A minibinder against a UspA domain-containing protein

We begin with a 73-residue minibinder that lays one of its strands alongside a strand of its target, a UspA domain-containing protein from Chloroflexota. Every structure here is predicted, and every verdict on binding is computed from those structures rather than measured.

The target: MSERILIPLDGSRSSEAAIYQVMNLLCDIKPTETTEIVLLEVIKPLVKHIPVEGGVVDISGEEDELEMMKDNACQYLKETTGKLKLMGVGVSCEVIVSQNGESTADTIIRAEKELNGNLVVMSLPEKHGLKHWTAHHMAETVLDKGSVPVIMVSAHN

The starting binder: MKYRVEFYRDEDGRFFLLFFDPDTDEPVYAIPIAKKDEETAKRFVDLYDSGEITAKELIELLAELRKEYKKKR

Folding the sequences together gives this model.
Amino acid sequence: MSERILIPLDGSRSSEAAIYQVMNLLCDIKPTETTEIVLLEVIKPLVKHIPVEGGVVDISGEEDELEMMKDNACQYLKETTGKLKLMGVGVSCEVIVSQNGESTADTIIRAEKELNGNLVVMSLPEKHGLKHWTAHHMAETVLDKGSVPVIMVSAHN
Amino acid sequence: MKYRVEFYRDEDGRFFLLFFDPDTDEPVYAIPIAKKDEETAKRFVDLYDSGEITAKELIELLAELRKEYKKKR
Repeated sequence: MSERILIPLDGSRSSEAAIYQVMNLLCDIKPTETTEIVLLEVIKPLVKHIPVEGGVVDISGEEDELEMMKDNACQYLKETTGKLKLMGVGVSCEVIVSQNGESTADTIIRAEKELNGNLVVMSLPEKHGLKHWTAHHMAETVLDKGSVPVIMVSAHN
Repeated sequence: MKYRVEFYRDEDGRFFLLFFDPDTDEPVYAIPIAKKDEETAKRFVDLYDSGEITAKELIELLAELRKEYKKKR
């Protein structure tokens, strides 16, 4: 199996803390020279809903706002990439913009196809107790609608 | 192996394989298991617990079950 591991990050402290658990996971699965890690951040463009006769018309936010969101995501991913590169695995980053009507989960599922992902690793908020682990509906959606396995990792440090 | 694994079913019926840190006994990984795969996943965990397969092999076997789901639709 070609190993291309997608790791959605949202810029939160929980996402960053989970990188250490990802490093532990990589030690457990012992990646090959061909294993690649793709850090990805999903951006949802601003959408204004204008009521009209018979429905709603969606208007995208301005191009400058979207570009600033991409720049911020790119800088965040570059900082996080450095931590993983110290492990000697191939690491890249991708900023993925949600399309109209896509949830974050749907966008991740689309990325599975576009990036040839074999595994999705999703971080959980720093929480205690098993009920917090199972309340992560995005991971369940990605598993059910997607094509690859999902591993959820703890954000403990 | 290093991790203790355990199946967990929540109150909504969702099924997970949990990996626990052997020193702290806190969950560190969780893998959701589709309903159609539950019996097969139990057999894979039996192999892991007996030492016949590694954690990497367990994860790979679970990924193969997922491919079957996607191929269907």

The binder's third strand pairs through backbone hydrogen bonds from its Val28 and Ala30 to target Ser154 and Met152. Its first two strands face target Leu130, Thr134 and Glu140, while its second helix runs past target Ile29 and the loop around Pro149. Each step makes one or more swaps in the best binder so far, which we call the current lead.

1. Y3L replaces a loop tyrosine that rests against target Asp28 and hydrogen bonds to it. The variant shows reduced predicted binding, and no reliable pose emerges. Leucine has no hydroxyl to offer the carboxylate, which may be the cost.

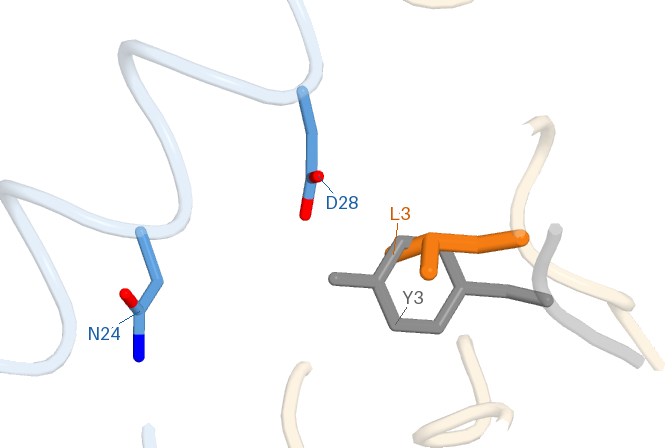
Y3L near target Asn24 and Asp28, with the old side chain in gray, the new one in orange and target residues in blue. Throughout, dashed lines are the polar contacts of just the one model drawn; a bond that most other predictions lack is treated as absent in the text.

2. Y3D+K56E changes that same tyrosine and a helix lysine lying against target Ile29. This form is predicted to perform far worse than the current lead. It cannot be placed with confidence; plausibly, new negative charges near target Asp28 add repulsion to the loss of the tyrosine.

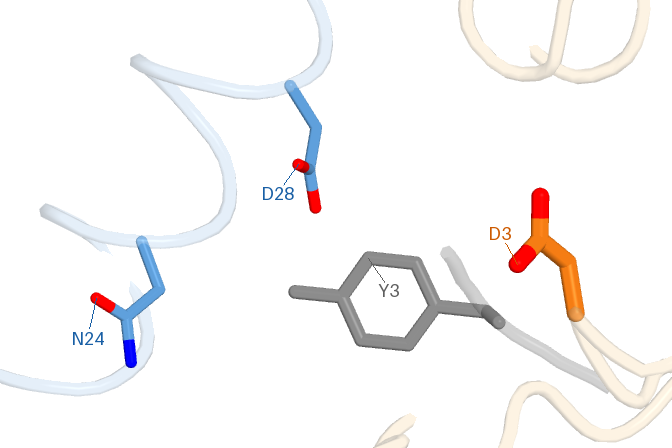
Y3D, overlaid on the earlier design's pose, beside target Asn24 and Asp28.

3. A63I+Y69M alters an alanine touching target Pro149 and a tyrosine with no lasting target contact. Following these swaps, the modelled complex is more stable, and both go forward. Binder Ile63 reaches target Leu119 and Ile151 as well as Pro149, while binder Met69 finds no steady partner. Filling that hydrophobic patch is the likely gain, though the swaps are not tested separately.

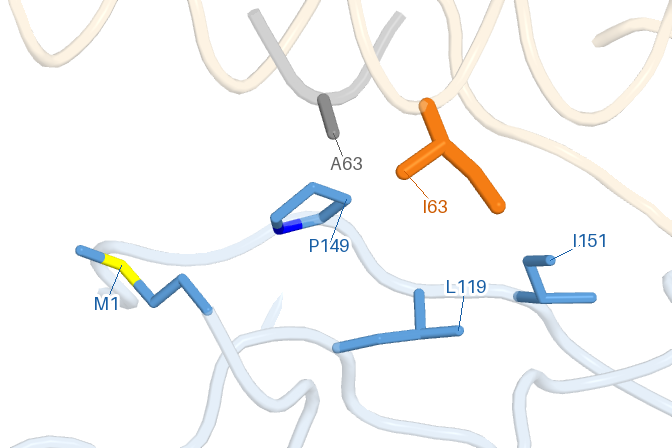
A63I among target Met1, Leu119, Pro149 and Ile151.

4. I59E+K70A replaces an isoleucine against target Ile29 and a lysine along target Ser147 and Val148. This binder is a far weaker predicted hit than the current lead. There is no dependable pose to inspect. Pressing a charge against a hydrophobic residue is probably costly, and alanine may leave the target loop uncovered.

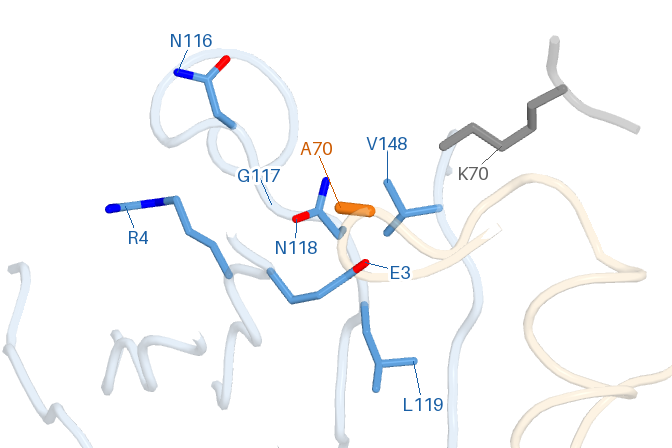
K70A, overlaid on the earlier design's pose, with target residues including Asn118, Leu119 and Val148.

5. F16Y adds a hydroxyl to a ring sitting on target Thr134 and Met152. By the model's reckoning, the variant is about as good a binder as the current lead, which stays. Tyrosine keeps both contacts, suggesting that the ring does the work.

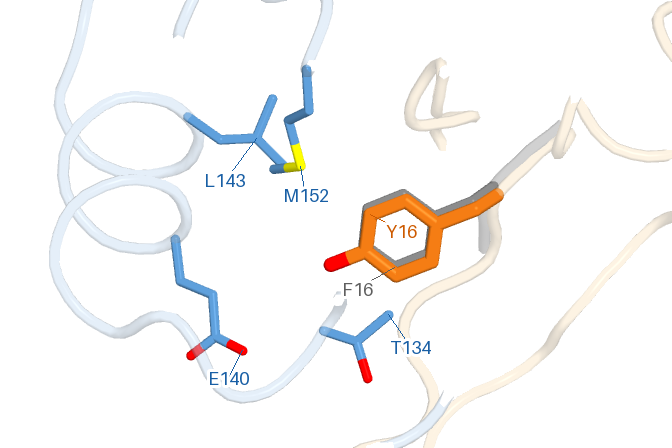
F16Y with target Thr134, Glu140, Leu143 and Met152.

6. V28A+Y29Q takes us to the pairing strand. The valine touches target Gln21; the tyrosine lies against target Gln21, Leu25 and Val153, and hydrogen bonds to Asp28 and the backbone of Asn24 and Leu25. The variant shows greatly reduced predicted binding, with no settled pose. The smaller side chains probably strip away packing that supports the strand pairing, but we cannot divide the blame.

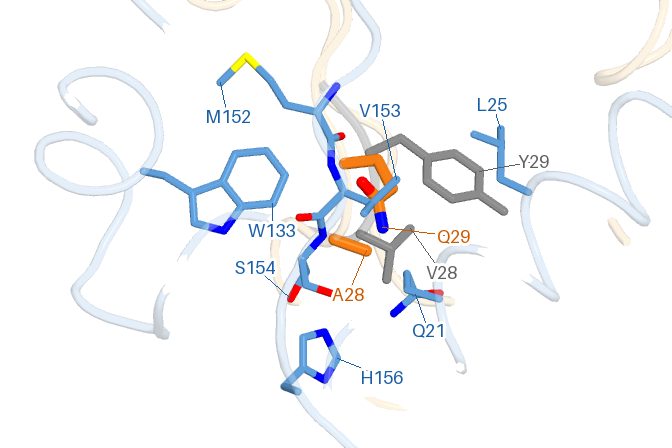
V28A+Y29Q, overlaid on the earlier design's pose, with target residues including Gln21, Leu25, Val153 and Ser154.

7. R14K replaces an arginine that forms salt bridges with target Glu140 and Asp144. The lysine form is predicted to perform on a par with the current lead, and is not kept. It still touches Glu140 and bridges to Asp144, so arginine itself seems dispensable.

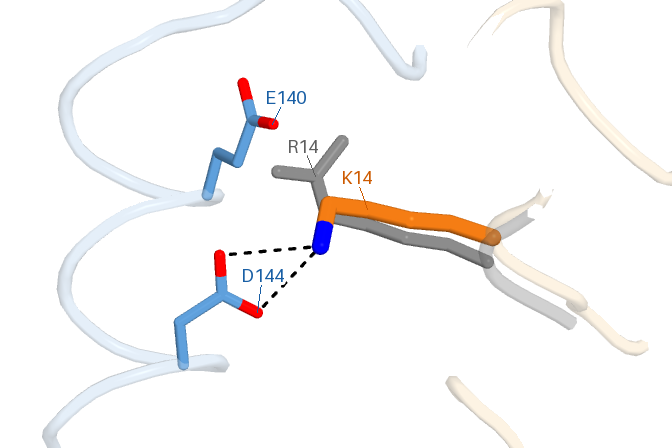
R14K facing target Glu140 and Asp144.

8. A30Q+K70R changes the strand alanine tucked against target Trp133 and Met152, and the lysine on target Ser147 and Val148. Following these swaps, the complex is predicted to be far less stable. No trustworthy pose results. Since arginine preserves the charge, the likelier culprit is a long, polar glutamine crowding the paired strands, though neither swap is isolated.

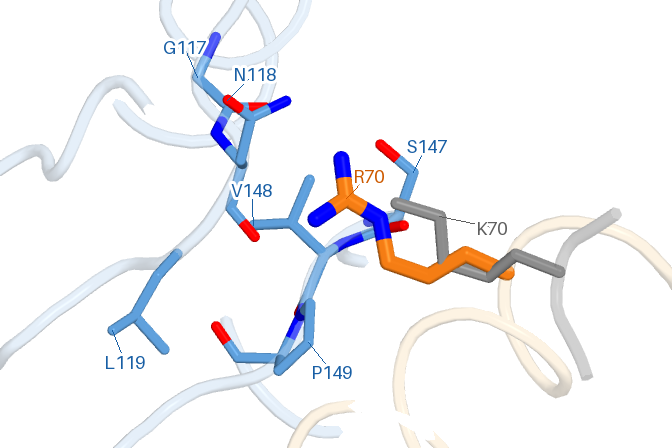
K70R, overlaid on the earlier design's pose, with target residues including Ser147, Val148 and Pro149.

9. I31T+E60Y replaces a strand isoleucine resting on target Ile151 and a helix glutamate that only grazes target Ile29. This binder is a weaker predicted hit than the current lead. The threonine hydrogen bonds to the backbone of target Val150 and the tyrosine to target Glu3, but position 31 leaves Ile151, and binder Ile63 loses target Leu119 and Ile151. The new polar bonds apparently fail to repay the lost hydrophobic packing.

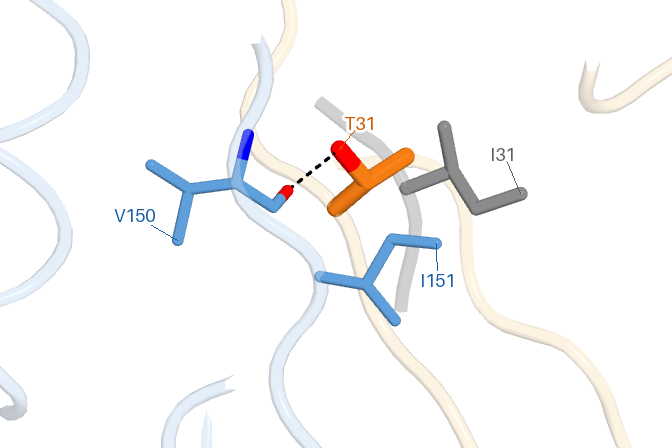
I31T beside target Val150 and Ile151.

10. R66Q replaces a helix arginine whose only steady partner is now target Pro149. By the model's reckoning, this variant is a stronger binder, and it becomes the current lead. Glutamine keeps Pro149, meets target Leu143 and hydrogen bonds to the backbone of target Val150; binder Met69 also settles onto Leu143. A shorter, neutral side chain probably fits this largely nonpolar spot better while satisfying a backbone group.

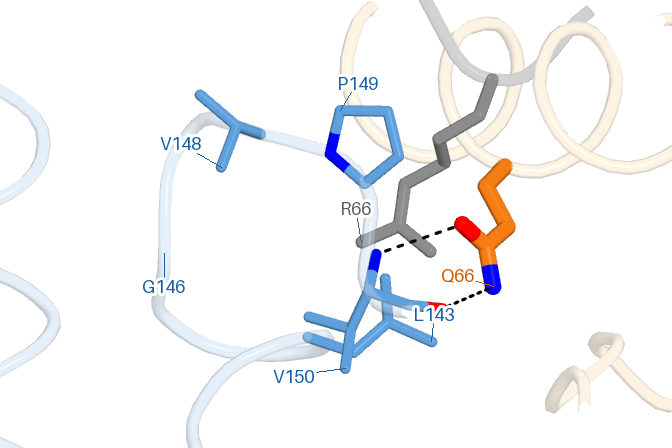
R66Q with target Leu143, Gly146, Val148, Pro149 and Val150.

11. R14F+E60Q removes the arginine that touches target Glu140 and bridges to Asp144, and neutralizes the glutamate skimming target Ile29. The variant shows essentially unchanged predicted binding, so we leave it. Phenylalanine lies on Glu140, the glutamine stays peripheral, and binder Asp12 gains a hydrogen bond to target His137. The salt bridge looks replaceable.

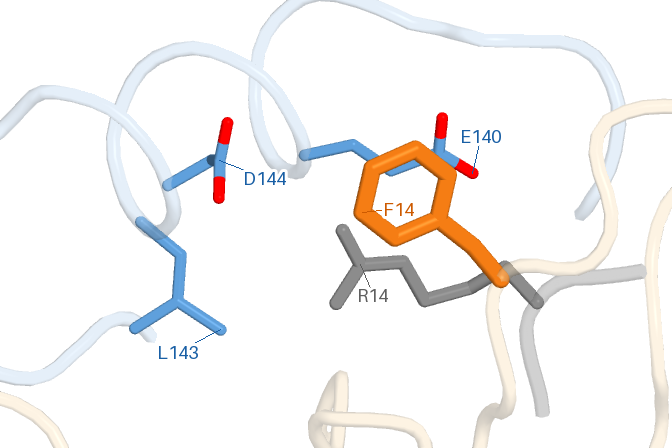
R14F near target Glu140, Leu143 and Asp144.

12. Y3W+E26L changes the tyrosine bonded to target Asp28 and a loop glutamate brushing target His156. This form is predicted to perform worse than the current lead. Leucine makes fuller contact with His156, but tryptophan scarcely reaches Asp28, and binder Tyr29 loses its hydrogen bonds to target Asn24 and Asp28. As with Y3L, disturbing the bonds around Asp28 is a plausible cause.

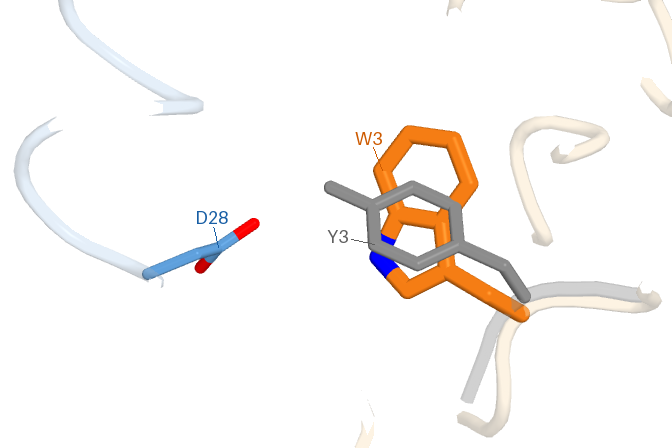
Y3W beside target Asp28.

13. R14Y+I63F replaces the arginine at target Glu140 and Asp144, and the isoleucine on target Pro149 and Ile151. Following these swaps, the modelled complex is more stable, and we carry both forward. Tyrosine rests on Glu140, phenylalanine adds target Leu119 to the isoleucine's partners, and binder Tyr29 now reaches Ile151. Since a ring at position 14 brought no evident gain earlier, fuller packing at 63 is the likelier explanation, though unproven.

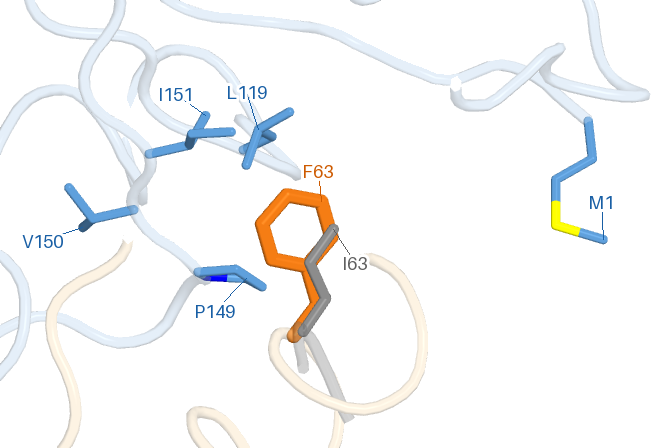
I63F among target Met1, Leu119, Pro149, Val150 and Ile151.

14. R9K+A30V changes an arginine with no regular target partner and the alanine against target Trp133 and Met152. This binder is a comparable predicted hit, and the current lead stands. Valine preserves the strand pairing and adds target Leu124, while binder Tyr8 loses target Leu130 and binder Asp12 loses target His137. Gains and losses may cancel, but a compact branched side chain appears to fit.

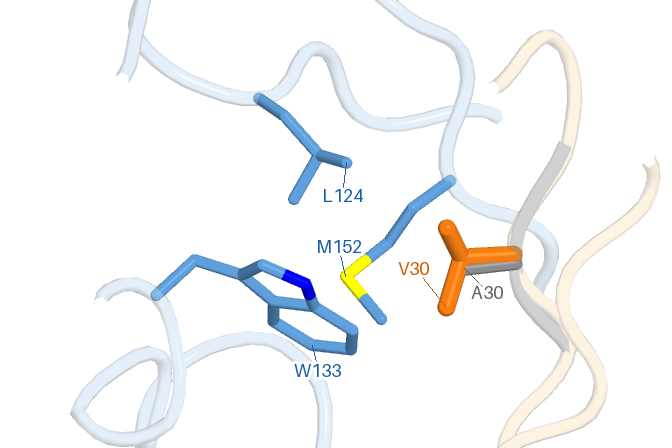
A30V with target Leu124, Trp133 and Met152.

15. Y8F takes the hydroxyl from a first-strand tyrosine touching target Leu130 and Thr134. By the model's reckoning, the variant binds about as well as the current lead, which we retain. The new ring has no persistent target contact, and binder Asp10 also leaves Thr134, suggesting that this edge contributes little.

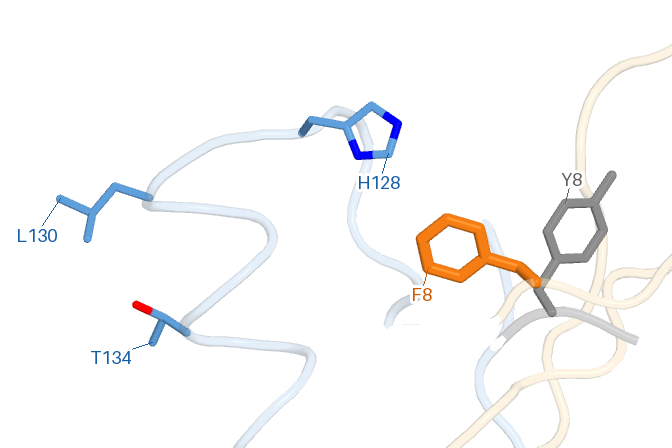
Y8F near target His128, Leu130 and Thr134.

16. P27A+F63Y alters a loop proline that touches target Trp133 and bonds through its backbone to Ser154, plus the phenylalanine on target Leu119, Pro149 and Ile151. The variant shows sharply reduced predicted binding. Alanine keeps the backbone bond but loses Trp133. The tyrosine bonds to target Glu3 and trades Ile151 for Ile29, while binder Tyr3 loses target Asp28. The hydroxyl may draw the ring out of position, though a loop loosened by losing proline could also contribute.

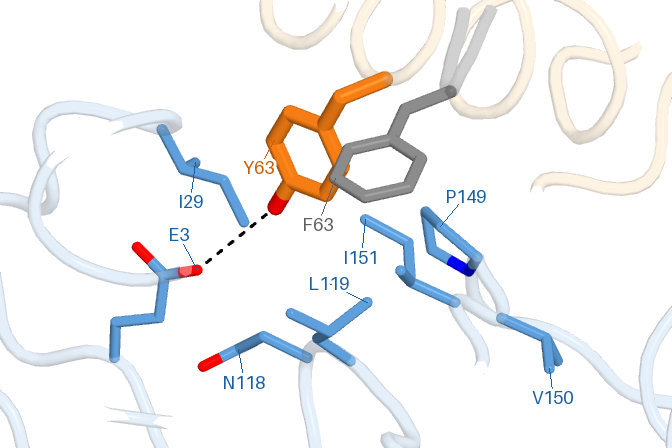
F63Y with target residues including Glu3, Ile29, Leu119, Pro149 and Ile151.

17. Y14E+P27M replaces the tyrosine on target Glu140 and that same proline by target Trp133. This form is predicted to perform on a par with the current lead, and is not adopted. Methionine keeps the backbone bond and touches target Leu124, so proline seems inessential. The new glutamate sits close to the like-charged Glu140, and the contacts do not explain why that is tolerated.

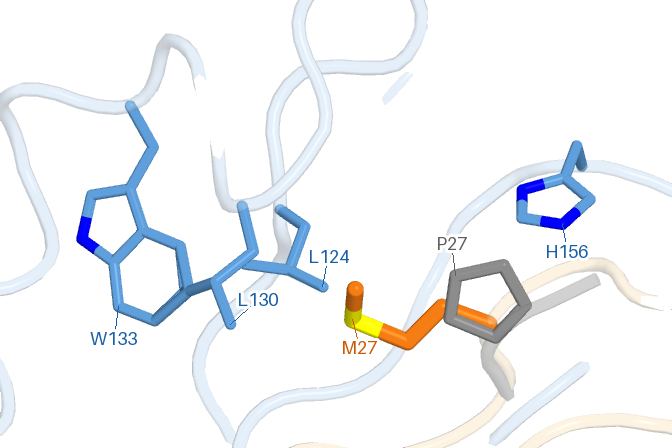
P27M with target Leu124, Leu130, Trp133 and His156.

18. K56S+K70I replaces two helix lysines. The first touches target Ile29 and Lys30; the second lies along target Gly146 to Val148 and bonds to the backbone of Leu143. Following these swaps, the modelled complex is more stable, and this becomes the current lead. Serine bonds to the backbone of target Asp28, and isoleucine covers target Ser147 and Val148. Binder Tyr14 gains target Leu143 and Asp144, and binder Arg73 bonds to the backbone of Gly146. Less positive charge near Lys30, snugger loop packing, or both may be responsible.

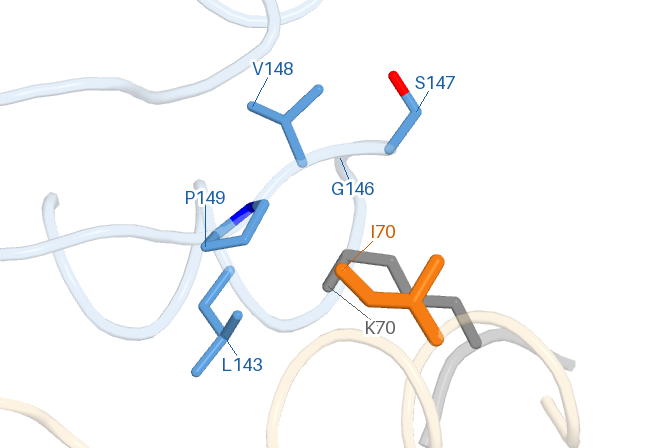
K70I with target Leu143, Gly146, Ser147, Val148 and Pro149.

19. L18F+A30S changes a leucine just within reach of target Leu130 and the alanine paired with target Met152. This binder is a comparable predicted hit, so the current lead stays. Phenylalanine reaches target Leu124, His132 and His136, while serine keeps the pairing and adds Leu124. Extra contact on this flank seems to buy little.

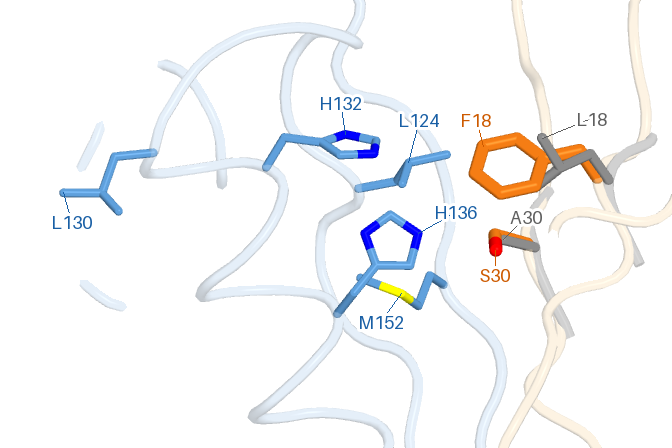
L18F+A30S with target Leu124, Leu130, His132, His136 and Met152.

The best design overall comes from step 18 and carries R14Y+K56S+A63F+R66Q+Y69M+K70I. Its interface is confidently modelled, and it is predicted to bind far better than the start.

Its sequence: MKYRVEFYRDEDGYFFLLFFDPDTDEPVYAIPIAKKDEETAKRFVDLYDSGEITASELIELLFELQKEMIKKR

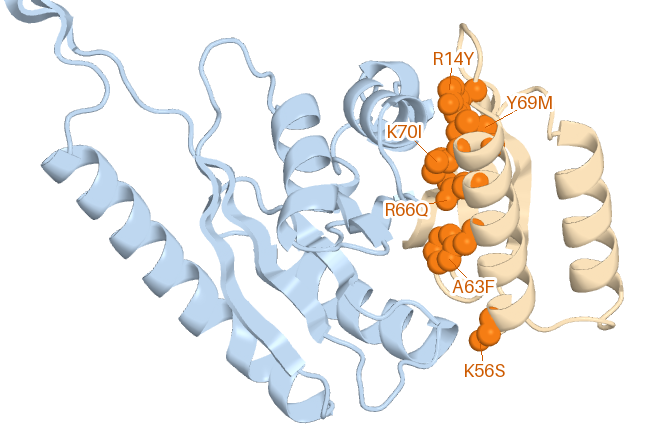
The whole final complex, with the target in pale blue, the binder in pale orange and side chains that differ from the start as orange spheres.

So what does this target want? The predictions favor a binder strand paired with target Met152 and Ser154, carrying valine at 28, tyrosine at 29, a compact residue at 30 and a hydrophobic one at 31. They also favor binder Tyr3 and Tyr29 both hydrogen bonding to target Asp28.

Every predicted gain involves the binder's second helix. The favored combination has phenylalanine at 63 over target Leu119, Pro149 and Ile151, glutamine at 66 for the backbone of target Val150, serine at 56, and nonpolar side chains at 69 and 70 against target Leu143 and the loop beyond. Binder positions 8, 14, 16 and 18 look more forgiving.

The warnings come mostly from paired swaps, so they are less certain. In the binder, the predictions argue against losing Tyr3 or Tyr29, placing acids near target Asp28 and Ile29, putting a long polar side chain at 30, and bringing hydroxyls into the hydrophobic contacts at 31 and 63.